Researcher: The target is a type II toxin-antitoxin system HicB family antitoxin from Acidobacteriota: MKNHVFNIVVEEDEHEDGRPAFRAYCPALESMGAATWGDTREEAIKHIGEVLHIIVDELSEEGKEIPPDALISSTRSSAVSVSV

The starting nanobody, numbered sequentially along its chain, is: QVQLQESGGGLVQAGGSLRLSCAASGRISNFLIVGWYRQAPGKERELVATIKKLGILNYADSVRGRFTIARDNAKNTVYLQMNSLNPEDTAVYYCNAYGSDRPAMGLADYWGQGTQVTVSS

In silico complex, binder last:
Amino acid sequence: MKNHVFNIVVEEDEHEDGRPAFRAYCPALESMGAATWGDTREEAIKHIGEVLHIIVDELSEEGKEIPPDALISSTRSSAVSVSV
Amino acid sequence: QVQLQESGGGLVQAGGSLRLSCAASGRISNFLIVGWYRQAPGKERELVATIKKLGILNYADSVRGRFTIARDNAKNTVYLQMNSLNPEDTAVYYCNAYGSDRPAMGLADYWGQGTQVTVSS
């Protein structure tokens, strides 16, 4: 089992009716679908971890490496860990 | 909320072909996994074919080599080309999409209403 720590951004967003929500995404993997939502910051972080798990599994099946800039640098404030 | 609508089902003789289409009201490219399932009378719904975001394909053993799934993001449509059909392929075929969805505030799983495929011997 290998753990990866991803560099993510969590930002304020809204439901369609304007109620507060949060969006979480991994910038380096956004084109691959690494973006999701949650009603709380904690839920959005949980959901982006689940999304990244699916994406990482697909990359592994194709024999592709995770882009290095998707992984945490020591200077970033937000992270999520994904096991493969 | 995303809605999926299947078309292209019908009656076909054994050995024939059909092409199923699934039109989505939301962007199909936003989903991590899209695909087709089927359910024959008295049986559980089973996976037929899926295509993941980056293009990885998965087919049930019973259809491998005969069925082809394809996604056309420009037309916002998923297709299932079914060749060399046999009576065991008779079922209701359902389109499915799984991925992040804003109205669901996370990951969601959407199903179409199904289209009947009947293969006569």

Modeller: The structures and binding effects, however plausible, are computed rather than measured.

Researcher: The binder's Met105, in CDR3, lies against the target's His15, Ala21, Trp37, Gly38 and Asp39, and its backbone hydrogen-bonds to His47. How does changing methionine 105 to arginine affect affinity?

Modeller: It probably lowers it sharply, so the starting design stays. No reliable bound structure emerges, but a charged group is likely hard to bury against the target's Ala21 and Trp37.

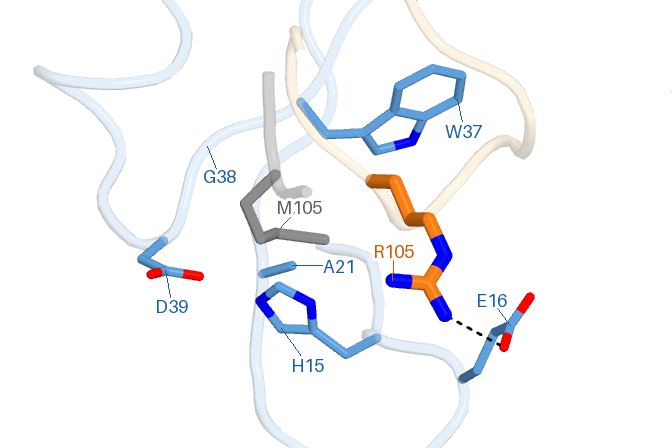
Methionine 105 to arginine, with the old side chain gray, the new one orange, and target residues including His15, Ala21 and Trp37 blue. The close-ups each come from a single predicted structure, whose polar contacts are dashed; only those that persist from model to model count as bonds in the text.

Researcher: In CDR3, Arg102 forms a salt bridge with the target's Asp13, hydrogen-bonds to Glu14's backbone and rests on Trp37. The binder's Leu107 touches the target's helical Glu50 and Val51. How do arginine 102 to glutamine and leucine 107 to asparagine together alter the interaction?

Modeller: The predicted interaction is diminished, and neither is kept. Gln102 only grazes the target's Trp37. Asn107 hydrogen-bonds to the target's Thr36, Glu50 and His47 backbone, but the binder's Met105 loses much of its packing. The new bonds apparently cannot repay that loss and the missing salt bridge, though neither replacement can be blamed alone.

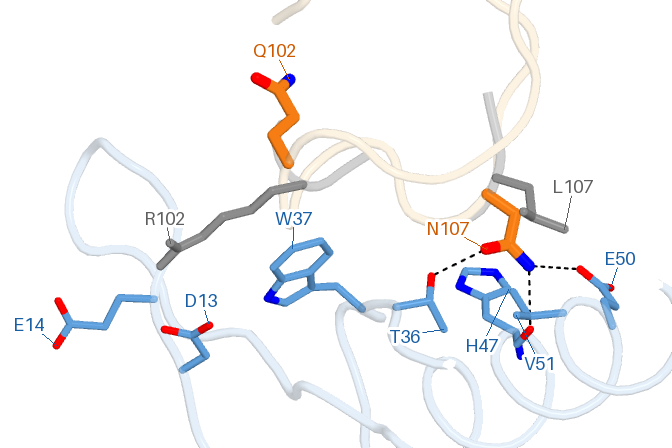
Arginine 102 to glutamine and leucine 107 to asparagine, with target Asp13, Trp37, His47 and Glu50.

Researcher: Does arginine 102 to lysine, at that same contact with the target's Asp13, Glu14 and Trp37, do anything to binding?

Modeller: Yes, it is predicted to strengthen it, giving the best design so far. Lysine preserves the salt bridge, hydrogen bond and packing, so the contacts alone don't explain the gain.

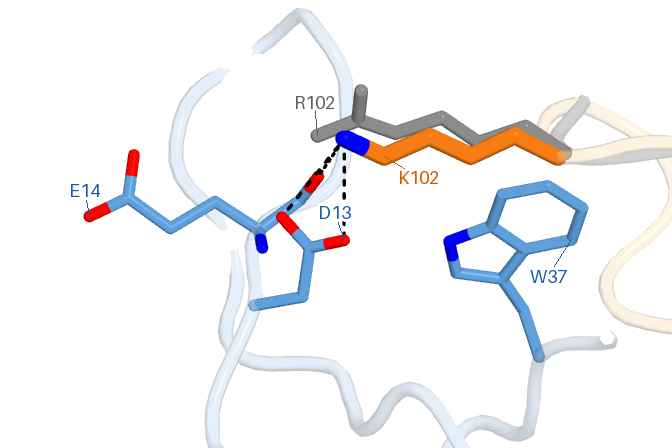
Arginine 102 to lysine, with target Asp13, Glu14 and Trp37.

Researcher: Leu32, in CDR1, sits against the target's helical Ile54 and Ile55. Leucine 32 to glycine: keep or toss?

Modeller: Toss; predicted binding worsens greatly, and the binder's placement becomes uncertain. Glycine has no side chain to cover those hydrophobic residues and may also loosen the loop.

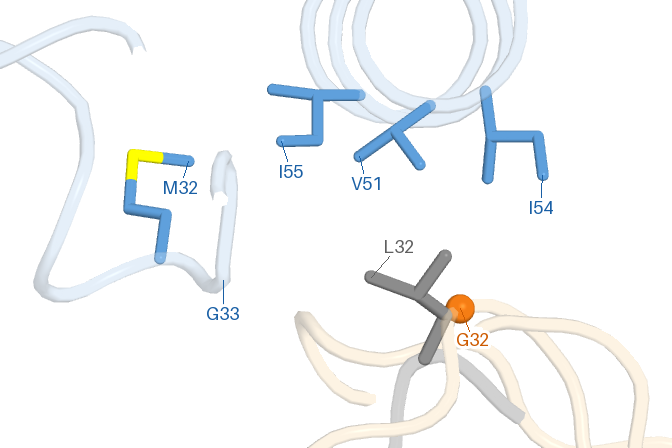
Leucine 32 to glycine, with target Val51, Ile54 and Ile55.

Researcher: Ser100, in CDR3, hydrogen-bonds to the target's Ala35 backbone and to Thr36, which it also leans against. How does serine 100 to proline change affinity?

Modeller: It probably raises it, and Pro100 joins Lys102 in the best design so far. Proline trades the hydrogen bonds for packing against the target's Ala35, Thr36 and Val51, and the binder's Leu32 now reaches Val51 too. The ring may fit this partly nonpolar surface while stiffening CDR3.

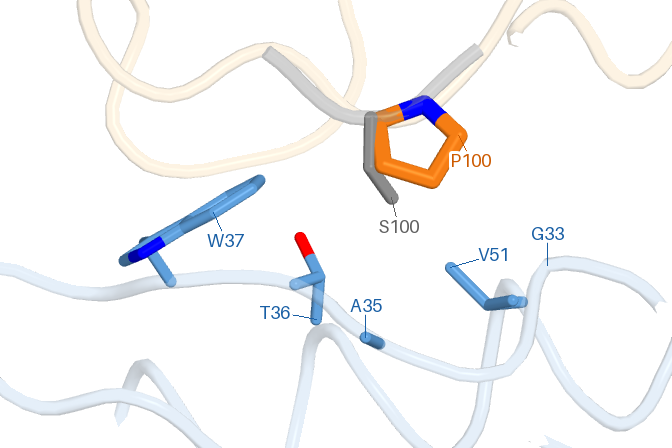
Serine 100 to proline, with target Ala35, Thr36 and Val51.

Researcher: Tyr98, in CDR3, touches the target's Ile54, while the binder's Met105 occupies its patch around the target's Trp37. How do tyrosine 98 to asparagine and methionine 105 to leucine alter the interaction?

Modeller: It is greatly diminished in the prediction, with no dependable bound arrangement, so both are dropped. Asparagine may cover the helix poorly, and branched leucine may not fit where methionine does. This step cannot separate the two effects.

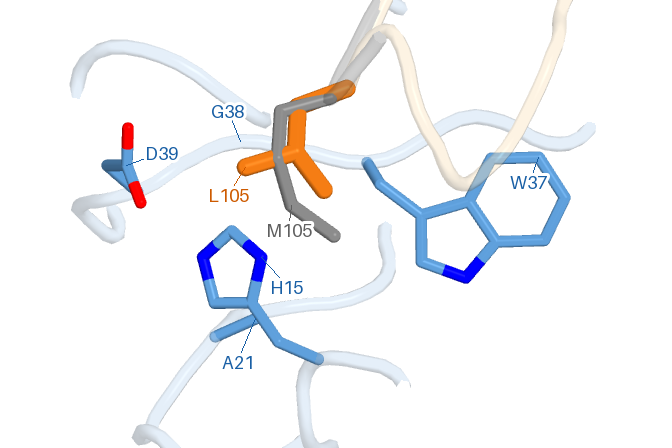
Methionine 105 to leucine, with target His15, Ala21 and Trp37.

Researcher: Ile56, in CDR2, contacts the target's Glu58, Glu61 and Glu62, with a backbone hydrogen bond to Glu58. The binder's Pro100 meets the target's Ala35, Thr36 and Val51. Do isoleucine 56 to asparagine and proline 100 to valine affect binding at all?

Modeller: Yes, they are expected to weaken it, so neither stays. Asn56 adds a hydrogen bond to the target's Glu62, and Val100 touches the target's Trp37 instead of Ala35. The binder's Leu32 loses the target's Val51 and Ile55. Giving up proline's rigidity may disturb nearby packing, although either replacement could be responsible.

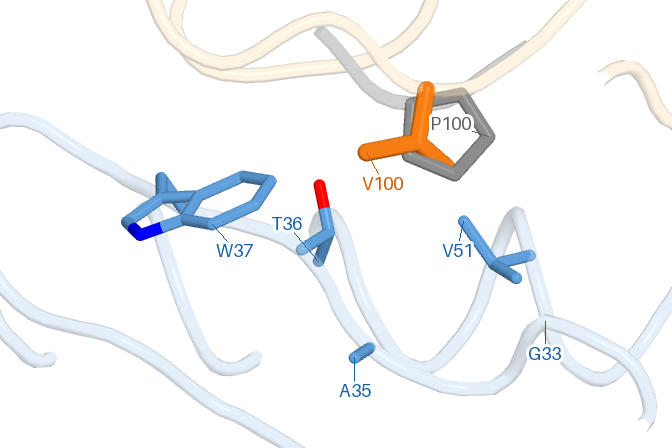
Proline 100 to valine, with target Ala35, Thr36, Trp37 and Val51.

Researcher: The binder's Met105 spans the target's strand residues His15, Ala21, Trp37 and Gly38, reaching Asp39 in a loop. Methionine 105 to tyrosine: keep or toss?

Modeller: Toss; modelled binding is far worse. Tyrosine gains a hydrogen bond to the target's Glu14 backbone but loses Gly38 and Asp39. Its rigid ring probably cannot follow the surface as methionine's flexible chain does.

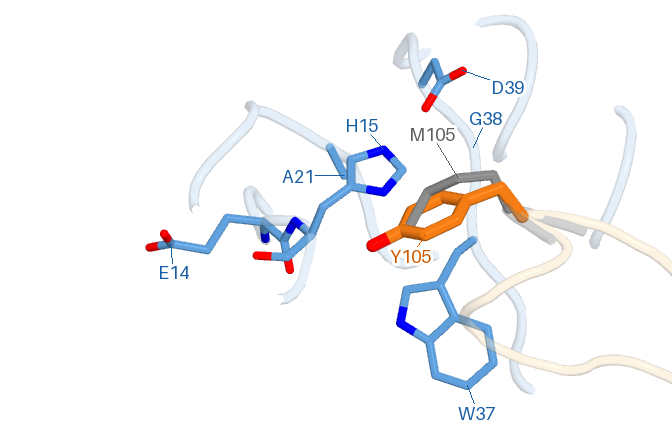
Methionine 105 to tyrosine, with target Glu14, His15, Ala21 and Trp37.

Researcher: Besides that packing, the binder's Met105 has its backbone bond to the target's His47. How does methionine 105 to phenylalanine change affinity?

Modeller: It probably lowers it a great deal, so methionine stays. Phenylalanine retains most of the packing but loses the target's Asp39 and His47, while the binder's Gly106 gains a backbone hydrogen bond to the target's Thr36. Hydrophobicity seems insufficient without a matching shape.

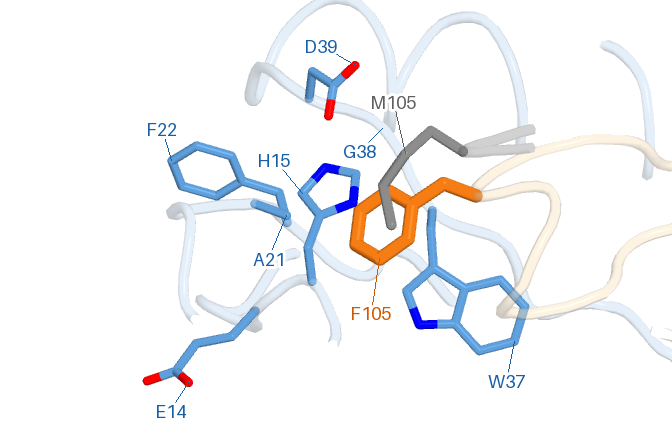
Methionine 105 to phenylalanine, with target His15, Ala21, Trp37 and Gly38.

Researcher: At that same patch around the target's Ala21 and Trp37, how does methionine 105 to lysine alter the interaction?

Modeller: The computed interaction is severely diminished, and lysine is dropped. The binder cannot be placed with confidence. Lysine is flexible and unbranched like methionine, which suggests that its charge is the difficulty.

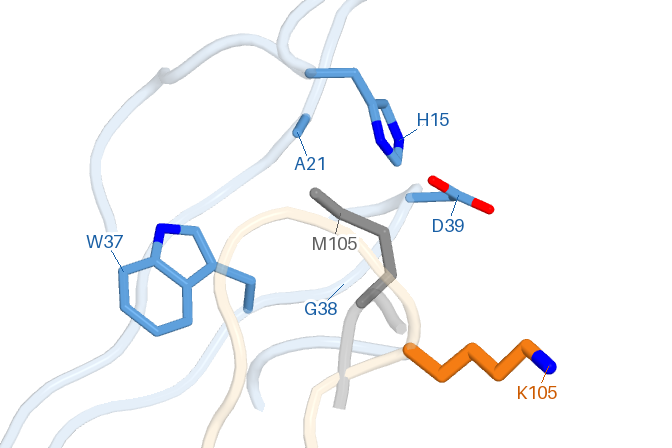
Methionine 105 to lysine, with target Ala21, Trp37 and Asp39.

Researcher: In the best design so far, Leu107 rests on the target's Val51. Does leucine 107 to arginine do anything to binding?

Modeller: Yes, it weakens predicted binding greatly, so leucine stays. Arginine forms a salt bridge with the target's Glu50 but leaves Val51. A charge pair competing with water is probably poor compensation for that hydrophobic contact.

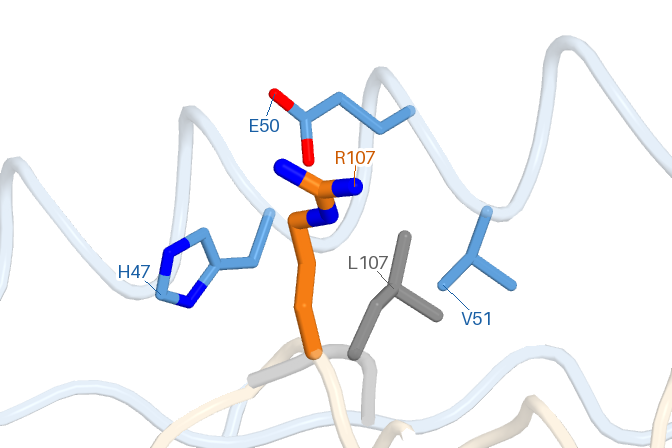
Leucine 107 to arginine, with target His47, Glu50 and Val51.

Researcher: The binder's Leu32 covers the target's Val51, Ile54 and Ile55, and its Pro100 meets the target's Ala35, Thr36 and Val51. Leucine 32 to glutamate with proline 100 to alanine: keep or toss?

Modeller: Toss; expected binding falls steeply, and no trustworthy complex emerges. Glutamate would put charge against a hydrophobic helix face, while alanine may relax CDR3. Their separate contributions are unknown.

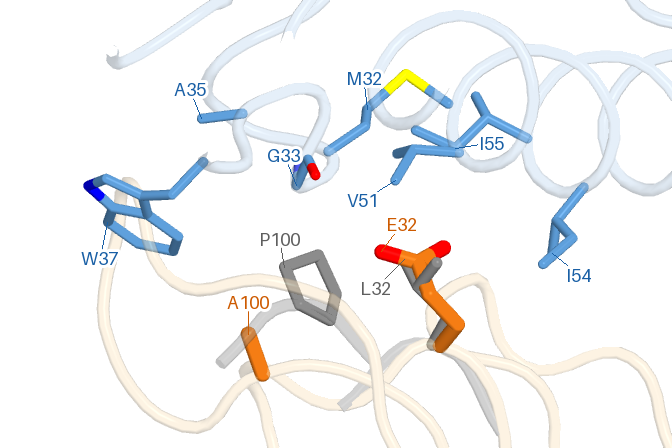
Leucine 32 to glutamate and proline 100 to alanine, overlaid on the earlier design's pose, with target Ala35, Val51, Ile54 and Ile55.

Researcher: The binder's Ile56 lies along the target's Glu58, Glu61 and Glu62, and its Leu107 against the target's Val51. How do isoleucine 56 to alanine and leucine 107 to isoleucine change affinity?

Modeller: They probably raise it, and both enter the best design so far. Ala56 loses the target's Glu61 but keeps the backbone bond to Glu58, and Ile107 touches the target's Glu50 as well as Val51. The binder's Ile33 now meets the target's Ile54, and its Gly106 backbone hydrogen-bonds to the target's Thr36 and Trp37 backbone. The loops may settle more closely, but the credit belongs to the pair.

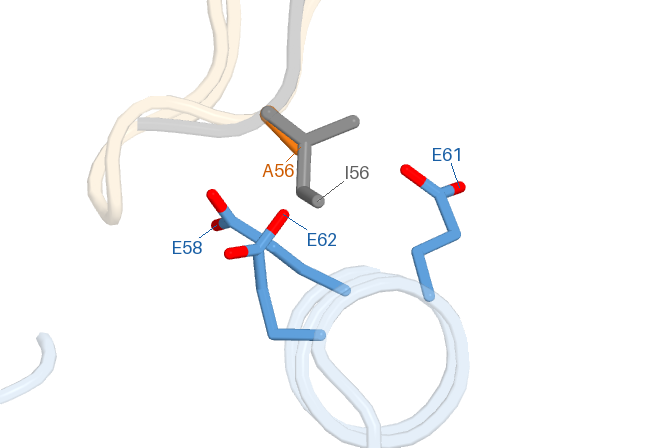
Isoleucine 56 to alanine, with target Glu58, Glu61 and Glu62.

Researcher: With the binder's Ile107 on the target's Glu50 and Val51, how does isoleucine 107 to phenylalanine alter the interaction?

Modeller: The modelled interaction is diminished, so isoleucine stays. Phenylalanine touches the same residues, but the binder's Leu32 loses the target's Val51, and its Ile33 and Tyr98 lose the target's Ile54. The larger ring may prop the binder away from the helix.

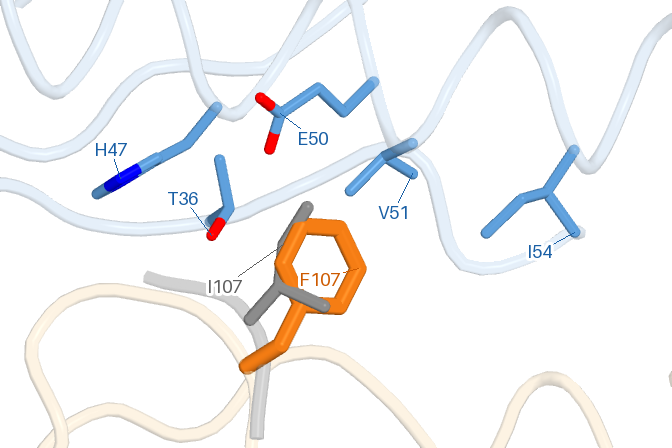
Isoleucine 107 to phenylalanine, with target Glu50, Val51 and Ile54.

Researcher: The binder's Met105 covers the patch around the target's Ala21, and its Gly106 backbone bonds to the target's Thr36 and Trp37. Do methionine 105 to glutamate and glycine 106 to glutamine affect binding?

Modeller: Yes, they are predicted to weaken it severely, and both are discarded. The bound geometry is unresolved. Glutamate would bring negative charge near the target's Asp39, and glutamine might crowd the backbone pairing; either could matter.

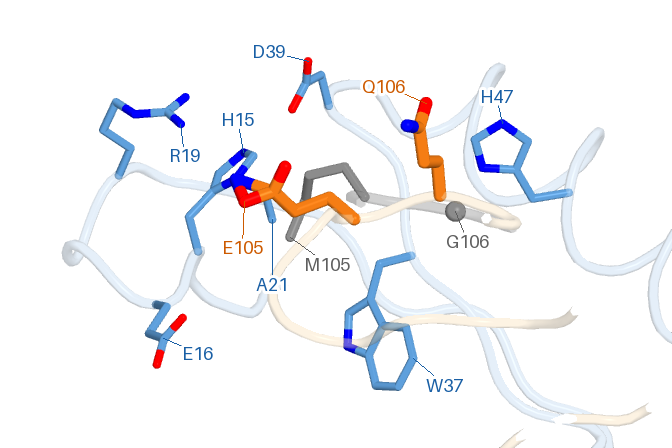
Methionine 105 to glutamate and glycine 106 to glutamine, with target His15, Trp37, Asp39 and His47.

Researcher: The binder's Lys102 engages the target's Asp13, Glu14 and Trp37, sharing that tryptophan with the binder's Met105. Lysine 102 to valine with methionine 105 to glycine: keep or toss?

Modeller: Toss; computed binding is much worse, with no convincing placement. Valine cannot form the salt bridge and glycine cannot supply methionine's packing, so both losses plausibly contribute.

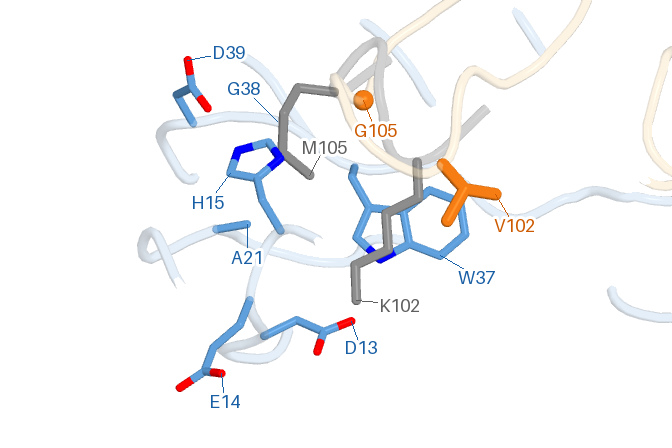
Lysine 102 to valine and methionine 105 to glycine, with target Asp13, Glu14, Ala21 and Trp37.

Researcher: Which design is best overall?

Modeller: The one carrying isoleucine 56 to alanine, serine 100 to proline, arginine 102 to lysine and leucine 107 to isoleucine. It is predicted to bind far better than the start, with a confidently modelled interface. Its sequence is: QVQLQESGGGLVQAGGSLRLSCAASGRISNFLIVGWYRQAPGKERELVATIKKLGALNYADSVRGRFTIARDNAKNTVYLQMNSLNPEDTAVYYCNAYGPDKPAMGIADYWGQGTQVTVSS

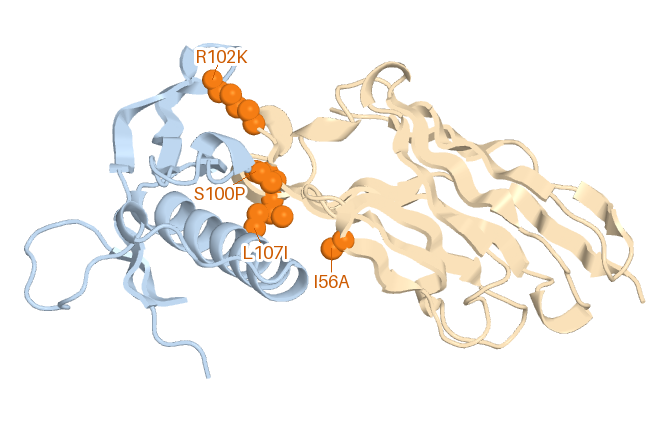
The final complex, with the target pale blue, the binder pale orange and side chains differing from the start as orange spheres.

Researcher: What does this target want from a binder?

Modeller: Along the target's strands, the predictions favor a slender, flexible, uncharged methionine at binder position 105; every design replacing it fares far worse. They favor lysine at 102 facing the target's Asp13 and proline at 100, with the binder's Gly106 supplying backbone hydrogen bonds.

Against the target's helical Val51, Ile54 and Ile55, they favor aliphatic binder residues: leucine at 32 and isoleucine at 107, the latter in company with alanine at 56. CDR2 holds the target's Glu58 through backbone hydrogen bonds, so position 56 appears not to need bulk.

The predictions argue against charge or aromatic rings at 105, arginine or phenylalanine at 107, and stripping the side chain from 32. Here a new hydrogen bond or salt bridge does not appear to make up for lost hydrophobic packing.